Target, a J domain-containing protein: MRILTSFPEYVVANPYEVLGVTPAASAADIQKAYRKLAKQLHPDLNPGDKSAEEKFKEVAGAYDLLSDADKRKRFDNGEIDATGAERPQHNFYRDYATSDNGHHYTDHSGYADFMDTDDAFAELLRQGQRARANRRGRDLHYSLAIDFADSITGTSKRLTLPDGDTLDVRIPPGVVDGQVLRLKGKGAPGSGKGAAGDALIEVEVVPDRRFTRDGDNISLELPISLSEAVLGGRVRVPTPTGDVTMSVPKGSNTGTTLRLKGKGAPHSGGGFGDQFVKLKVVLPRTPDLELEAFVSNWEKGKDFNPREDRTS

Starting minibinder, 65 residues: MTYDSLYITKDDDGEEWVILIKKKKNHIHIRLIAGKDLTKKQKEIVEYYRKKYPGETYFNFEIEL

A model of the two together, with the target as the first chain:
């Protein structure tokens, strides 16, 4: 993923913890710890064990950092991170001018309990370096805001990234808010023979003012006129796939609920839920003298009491 | 919500998109917002940066949007 390759986003374990030594450990202690762990985790002793392979790579990386006195000092001072990558630089203090001359000399006593030659150790180090060369890339995590209708119908989005690459996102029909889509191979690049990781897209469905989703069914409140309620009629009703024409029964009222079969979200495995249309009778906003005149002389209407059966 | 970076881009239909990035410990959080779906306040913020830095499509500083 080109947009994310410039943003390192993970924390690498502390190299002292990886080797099981303290930050005060001598170079000989570090070497001894590496030899012990590398021998235990060696691929010849752990064939096909992917966990041991990953641990072997991690151990080799920690030793590569800590076995070099300069790299170790720079890590301890915060100048580089556990991968060896440079951190933001600070001005050097005058204390860097006072060099420590006590490190000219290796303690050989750490070799006594370990059958070892310098050739055997050098081979272990080379095997560790080769094992680190083939790391799988990291998975990358995204969120994508989509319209409600797109969440029902599905769609493809192709975006041009700032560096000229493209990102293709295929949204399956009926995707729910919070669902994660996986784009294979679109994550961080691997190293060496390691495969790229994946891109994981968390879908965010923007609430729609008209539609509410409940499972695979959706709901809509539809305003209708007084004439449509009394006389019936045909009305256009929004759906996620476009408008449809629907018959309003004569004598419909606020709270009348109509069903649009198959106009909801797709089911997993095929078929569709429904859209429910709840009618709301709405009168004109501006006064209408004809309506006023009619209701003034409409004795049955004036006798009707919609609150007659009210509770507290 | 604050972000670390903002990109302005277009899809293959020519519609404008805003890409917002927040670096987190173990992942990168990216928010993709179609230009038509930006709120009035969000549009004003994007236009402020577009006018302040003409021709730029990438802004690498803390942004609340």
């Amino acid at each position: 993923m080109r947009i994310l390759t410039s943003f390192p986003e993970y924390v690498v374990a502390n190299p002292y913890e990886v080797l099981g030594v303290t930050p005060a450990a001598s170079a000989a202690d570090i070497q001894k710890a590496y030899r012990k762990l590398a021998k235990q985790l060696h691929p010849d002793l752990n064939p096909g064990d992917k966990s041991a392979e990953e641990k072997f790579k991690e151990v080799a990386g920690a030793y590569d950092l800590l076995s070099d006195a300069d790299k170790r000092k720079r890590f301890d001072n915060g100048e580089i991170d556990a991968t060896g990558a440079e951190r933001p630089q600070h001005n050097f203090y005058r204390d860097y001018a006072t060099s420590d001359n006590g490190h000219h000399y290796t303690d050989h006593s750490g070799y006594a309990d370990f059958m070892d030659t310098d050739d055997a150790f050098a081979e272990l180090l080379r095997q560790g370096q080769r094992a680190r060369a083939n790391r799988r890339g990291r998975d990358l995590h995204y969120s994508l805001a989509i319209d409600f209708a797109d969440s029902i119908t599905g769609t493809s989005k192709r975006l041009t990234l700032p560096d000229g690459d493209t990102l293709d996102v295929r949204i399956p029909p009926g995707v729910v808010d919070g669902q994660v889509l996986r784009l294979k191979g679109k994550g961080a690049p691997g190293s060496g023979k390691g495969a790229a990781g994946d891109a994981l897209i968390e879908v965010e469905v923007v609430p729609d003012r008209r539609f509410t989703r409940d499972g695979d069914n959706i709901s809509l409140e539809l305003p209708i006129s007084l004439s449509e309620a009394v006389l019936g009629g045909r009305v256009r009703v929004p759906t996620p796939t476009g408008d449809v024409t629907m018959s309003v029964p004569k004598g419909s009222n606020t709270g009348t609920t109509l069903r649009l079969k198959g106009k909801g979200a797709p089911h997993s495995g095929g078929g569709f839920g429904d859209q429910f249309v709840k009618l709301k009778v709405v009168l004109p906003r501006t006064p209408d003298l004809e309506l006023e005149a009619f209701v003034s002389n409409w004795e049955k209407g004036k006798d009707f009491n919609p609150r007659e059966d009210r509770t507290s | 919500m604050t972000y670390d970076s903002l990109y302005i881009t277009k899809d293959d239909d020519g519609e404008e998109w805003v890409i917002l990035i927040k670096k987190k410990k173990n992942h990168i959080h990216i928010r993709l917002i179609a230009g038509k779906d930006l709120t009035k306040k969000q549009k004003e913020i994007v236009e402020y940066y577009r006018k302040k830095y003409p021709g730029e499509t990438y802004f690498n500083f803390e942004i609340e949007l």

The site on the target comprised the strand His141–Ile146 and the following Asp147, the segment Lys157–Pro162, nearby residues such as Val206, and the N-terminal loop from Met1 to Val11. All structures and outcomes were computed rather than measured, so any statement about binding is a prediction drawn from a modelled interface. The starting binder, which served as the first lead, could not be placed reliably on the target.

## Variant 1: I28A, I30E

With I28A and I30E, the modelled interface deteriorated. The swaps shortened one isoleucine in the binder's third strand and replaced another with an acid. Neither design had a dependable pose, so contacts could not explain the difference.

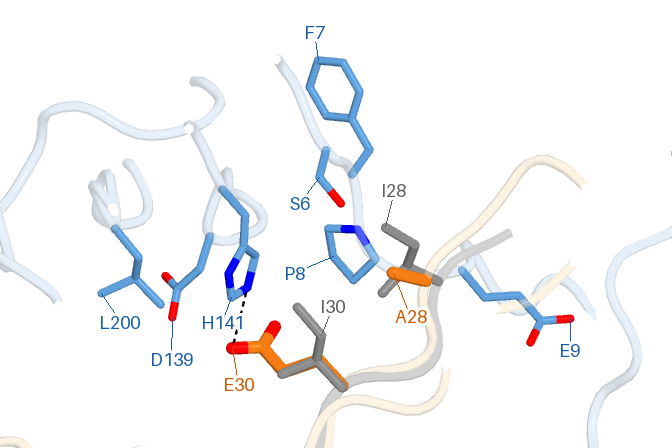
I28A and I30E near target Pro8, Glu9 and His141, with the old binder laid onto the new pose, old side chains in gray, new ones in orange and target residues in blue. In every panel, a dashed line is a polar contact in that particular model; a bond that most other predictions lack is treated as absent in the text.

## Variant 2: I30K, K36R

I30K and K36R improved the modelled interface greatly, and this variant became the current lead. A defined pose emerged in which binder Lys30 formed a salt bridge with target Glu9, rested against Tyr142 and made backbone hydrogen bonds to His141 and Ser143, as paired β-strands do. Binder Arg36, in a loop, formed a salt bridge with target Asp147, despite lying near the positive Lys157. Target Glu9 may explain why lysine suited position 30 better than glutamate, although neither was tested alone.

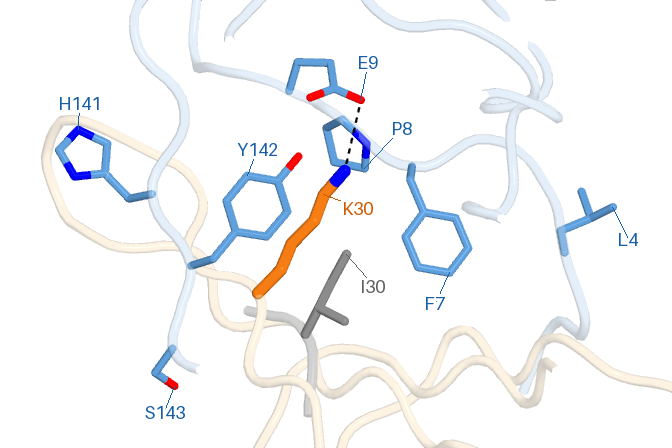
I30K with target Glu9, His141, Tyr142 and Ser143.

## Variant 3: R31Y

The modelled interface deteriorated with R31Y. In the binder's third strand, Arg31 had formed a salt bridge with target Glu204, whereas the neutral tyrosine lay against Ser143. Losing that charge pair probably outweighed a new one between binder Arg36 and target Asp150.

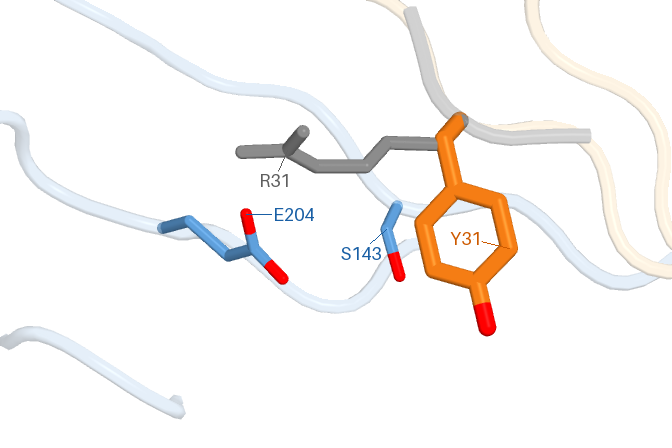
R31Y with target Ser143 and Glu204.

## Variant 4: D11I

D11I, in the binder's first strand, made the modelled interface deteriorate sharply. Asp11 had only grazed target Arg158 and Leu159, yet with isoleucine no reliable pose remained. Such light contacts did not explain the loss, though the position may need a polar side chain.

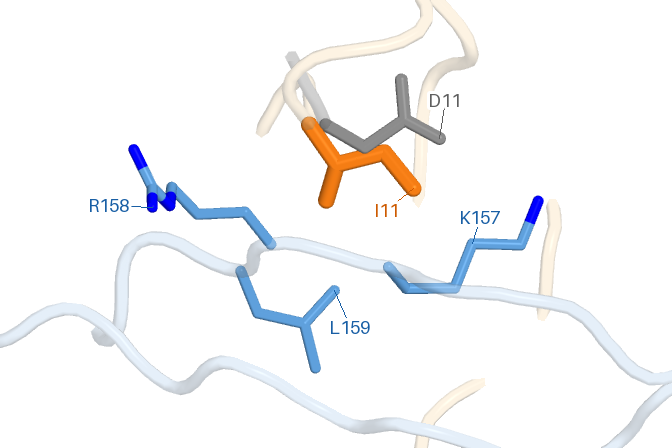
D11I with target Lys157, Arg158 and Leu159.

## Variant 5: D37H

D37H improved the modelled interface and was carried forward. The binder's loop residue Asp37 had contacted target Val206 but sat close to the similarly negative Asp147. In a shifted pose, histidine kept the Val206 contact, reached Ile146 and hydrogen-bonded to Asp147. Exchanging repulsion for a hydrogen bond likely accounted for the gain.

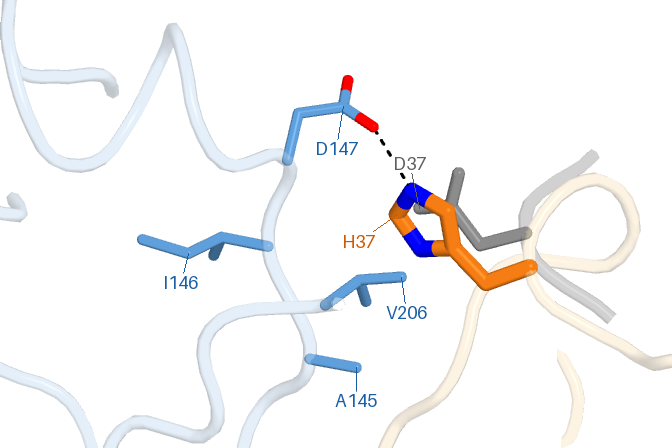
D37H with target Ile146, Asp147 and Val206.

## Variant 6: Y53L, G55S, E56R

After the loop swaps Y53L, G55S and E56R, the modelled interface deteriorated severely. In the current lead, binder Glu56 lay against target Arg2, Gly55 brushed it, and Tyr53 had no consistent partner. The variant lost its defined pose. Placing arginine beside Arg2 may have caused repulsion, and replacing glycine may have strained the loop, but the effects were not separated.

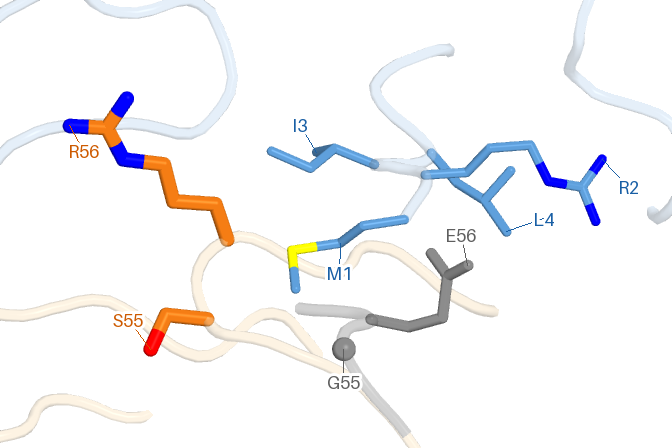
E56R and G55S near target Met1 to Leu4, with the variant laid onto the earlier design's pose.

## Variant 7: H29D

H29D caused the modelled interface to deteriorate. His29, in the binder's third strand, had rested against target Tyr142 and Ser143 and hydrogen-bonded to the latter. Aspartate made only glancing contact with target His141, suggesting that it could not replace the ring's packing and bonding.

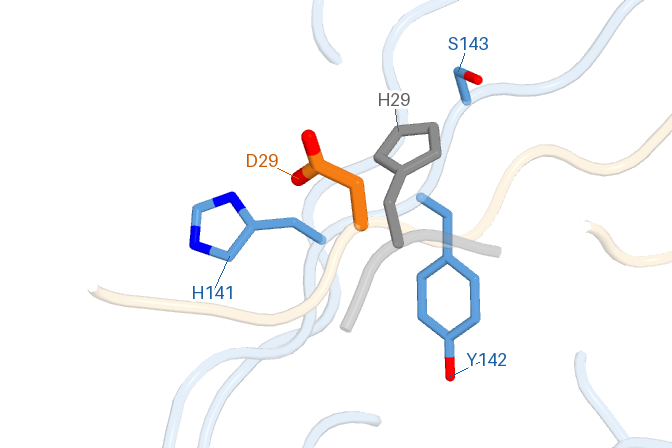
H29D with target His141, Tyr142 and Ser143.

## Variant 8: H29S

With H29S, the modelled interface also deteriorated. Serine likewise only skimmed target His141, the pose shifted, and binder Ile21 and Tyr58 lost contact with target Phe7. Since both a neutral and an acidic replacement fell short, the missing histidine ring was a likelier cause than charge alone.

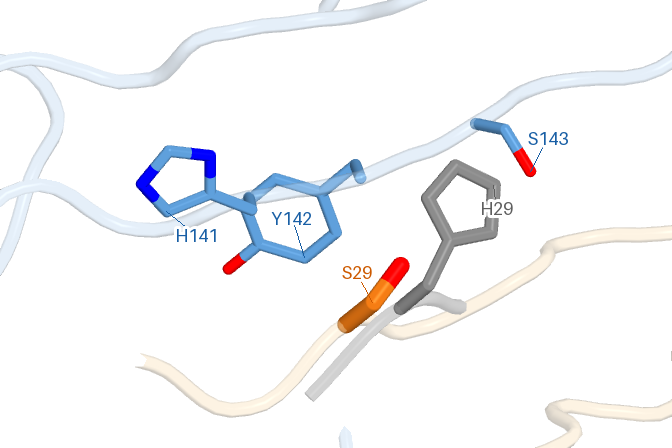
H29S with target His141, Tyr142 and Ser143.

## Variant 9: Y7L, D11W, I28N

Combining Y7L, D11W and I28N led to a large deterioration of the modelled interface. Binder Tyr7, in the first strand, had covered target Leu161 and Pro162, while binder Ile28 had met target Pro8. The variant could not be placed with confidence. Tryptophan again put a hydrophobic group at the lightly engaged position 11, but reduced packing at the other two positions could also have contributed.

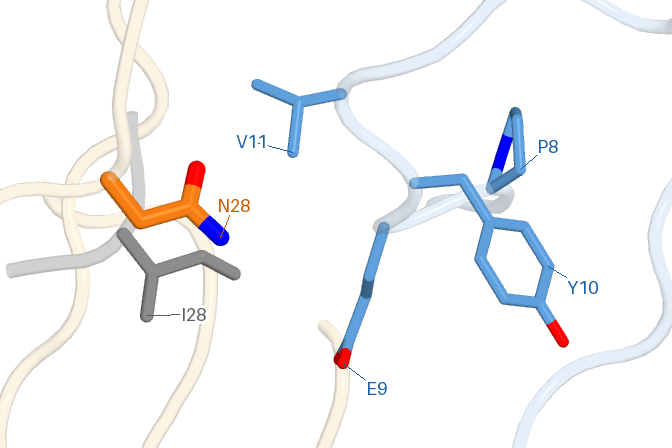
I28N with target Pro8, Glu9, Tyr10 and Val11.

## Variant 10: E15S

E15S left the modelled interface essentially unchanged and was not retained. Neither side chain at this second-strand position engaged the target consistently. Binder Ile19 lost its contact with target Leu161 at no evident cost.

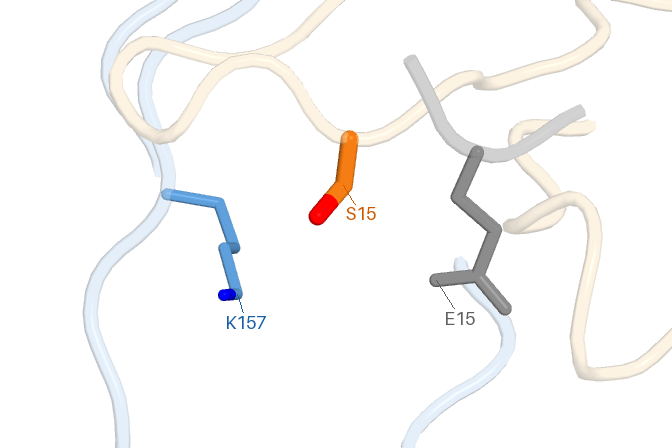
E15S with target Lys157.

## Variant 11: Y7F, K10W, Y58I

The modelled interface held steady with Y7F, K10W and Y58I, so the current lead stood. Phenylalanine at binder position 7 kept target Leu161 and Pro162 and added target Phe7, suggesting that the tyrosine hydroxyl was dispensable. Binder Trp10, like the lysine before it, only brushed the target around Leu159 and Thr160. Binder Ile58 met target Thr5 and Phe7 instead of Leu4 and Phe7, and binder Leu32 reached target Tyr142, without net benefit.

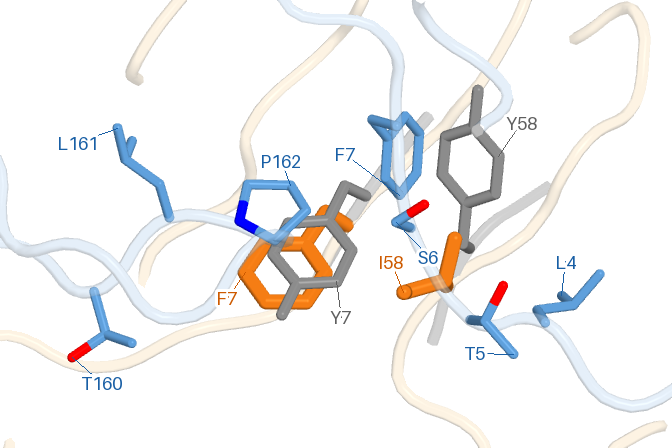
Y7F and Y58I with target Leu4, Thr5, Phe7, Leu161 and Pro162.

## Variant 12: I28Y

I28Y made no appreciable difference to the modelled interface and was set aside. Isoleucine had contacted target Pro8, and the larger tyrosine extended to Tyr10 and Val11 as well. Binder Lys23 also reached target Val11. Wider coverage of this loop was apparently not enough to help.

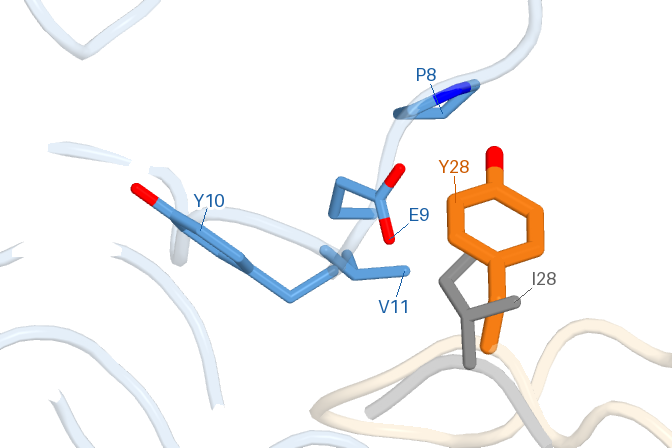
I28Y with target Pro8, Tyr10 and Val11.

## Variant 13: D11Q, D12E, R31Y

Together, D11Q, D12E and R31Y improved the modelled interface, and all three entered the current lead. Binder Gln11, longer than aspartate but still polar, settled against target Leu159 and Thr160 and hydrogen-bonded to the Thr160 backbone. In the adjoining loop, binder Asp12 had held target Arg158 through a salt bridge and a backbone hydrogen bond, whereas Glu12 had no lasting contact. Binder Tyr31 again traded target Glu204 for Ser143.

Elsewhere, binder His29 gained contact with target His141 and a hydrogen bond to the Ser143 backbone, and binder Ile19 reached target Pro162. Binder Tyr7, Thr9 and Trp17 lost their links to target Leu161, Thr160 and Lys157, respectively. Gln11 was a plausible contributor, given that R31Y alone had been unfavorable in an earlier lead, but no variant isolated the source of the gain.

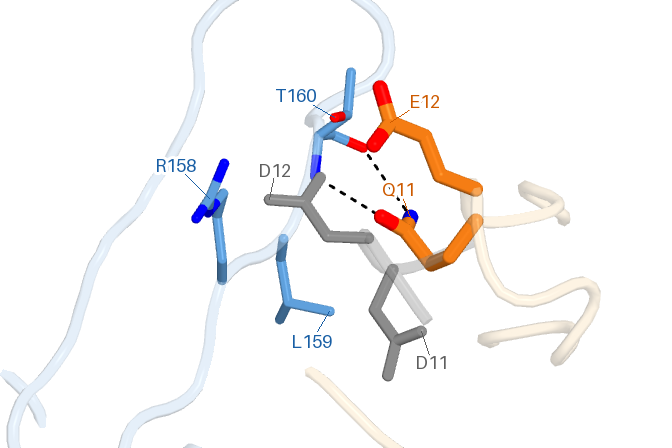
D11Q and D12E with target Arg158, Leu159 and Thr160.

## Variant 14: N26F, R36V, F61N

With the loop swaps N26F, R36V and F61N, the modelled interface deteriorated steeply, leaving no dependable pose. Binder Asn26 and Phe61 had made only marginal contact with target Val11 and Met1, respectively. Valine could not preserve the salt bridge from binder Arg36 to target Asp147, which offered a likely explanation, although the other swaps could not be excluded.

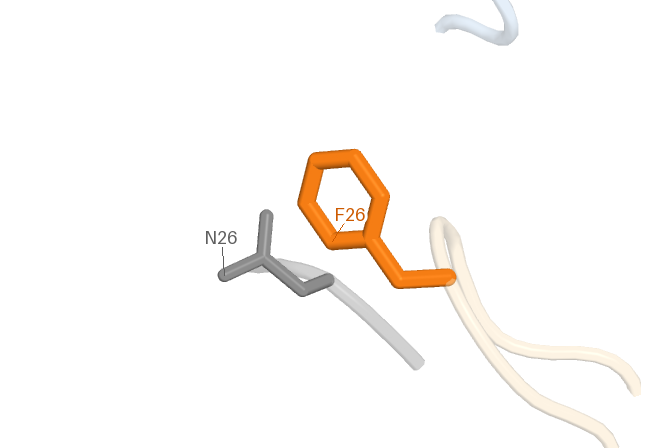
N26F, with no target residue close enough to be drawn.

## Variant 15: F61V

F61V left the modelled interface about the same and was not adopted. The binder's faint contact with target Met1 disappeared, suggesting that the ring had contributed little. As the pose shifted, binder Ile19 met target Leu161 and binder Lys30 formed a salt bridge with target Asp163.

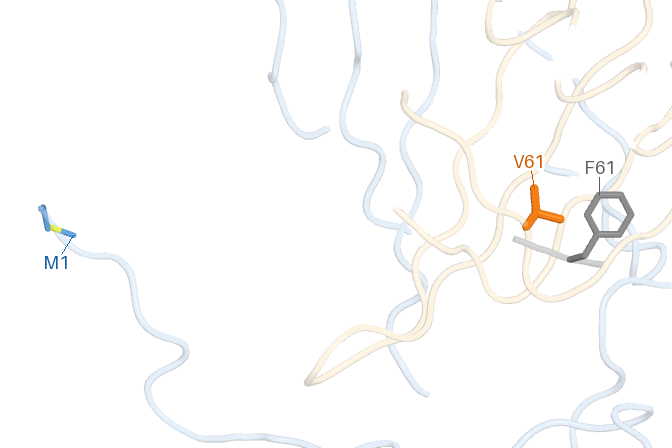
F61V with target Met1.

## The best design and what the target favors

The best design was variant 13, which carried D11Q, D12E, I30K, R31Y, K36R and D37H. Its modelled interface was greatly improved over the start and was predicted with confidence.

Final sequence: MTYDSLYITKQEDGEEWVILIKKKKNHIHKYLIAGRHLTKKQKEIVEYYRKKYPGETYFNFEIEL

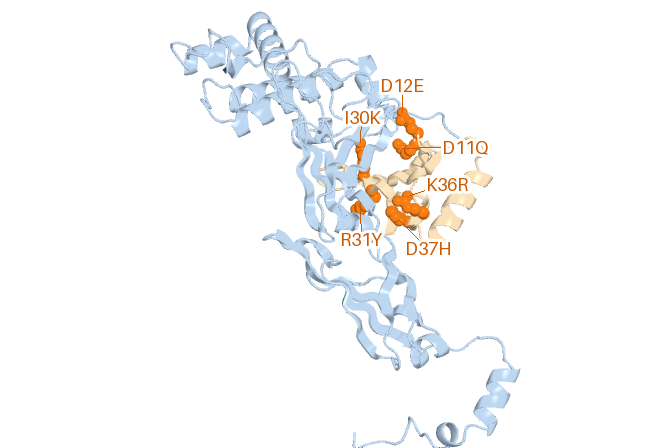
The whole final complex, with the target in pale blue, the binder in pale orange and side chains that differ from the start as orange spheres.

The predictions favored a binder strand paired with target His141–Ala145 through the backbones of binder Lys30 and Leu32, with histidine at position 29 supplying both packing and hydrogen bonds. Near target Asp147, they favored arginine at binder position 36 and histidine at 37. Polar glutamine suited binder position 11 beside target Thr160, although it, Lys30 and Arg36 were each introduced alongside other swaps. Nonpolar contacts completed the interface, with binder Trp17 and Leu32 against target Leu144 and Leu159, and binder Tyr7, Ile19 and Ile21 across target Phe7 and Pro162.

The predictions disfavored aspartate at binder position 37, small replacements for His29 and hydrophobic residues at position 11. With less certainty, they also argued against removing the charge at position 36 or placing a positive one beside target Arg2. Larger aromatic side chains at binder positions 10 and 28 brought no evident predicted advantage.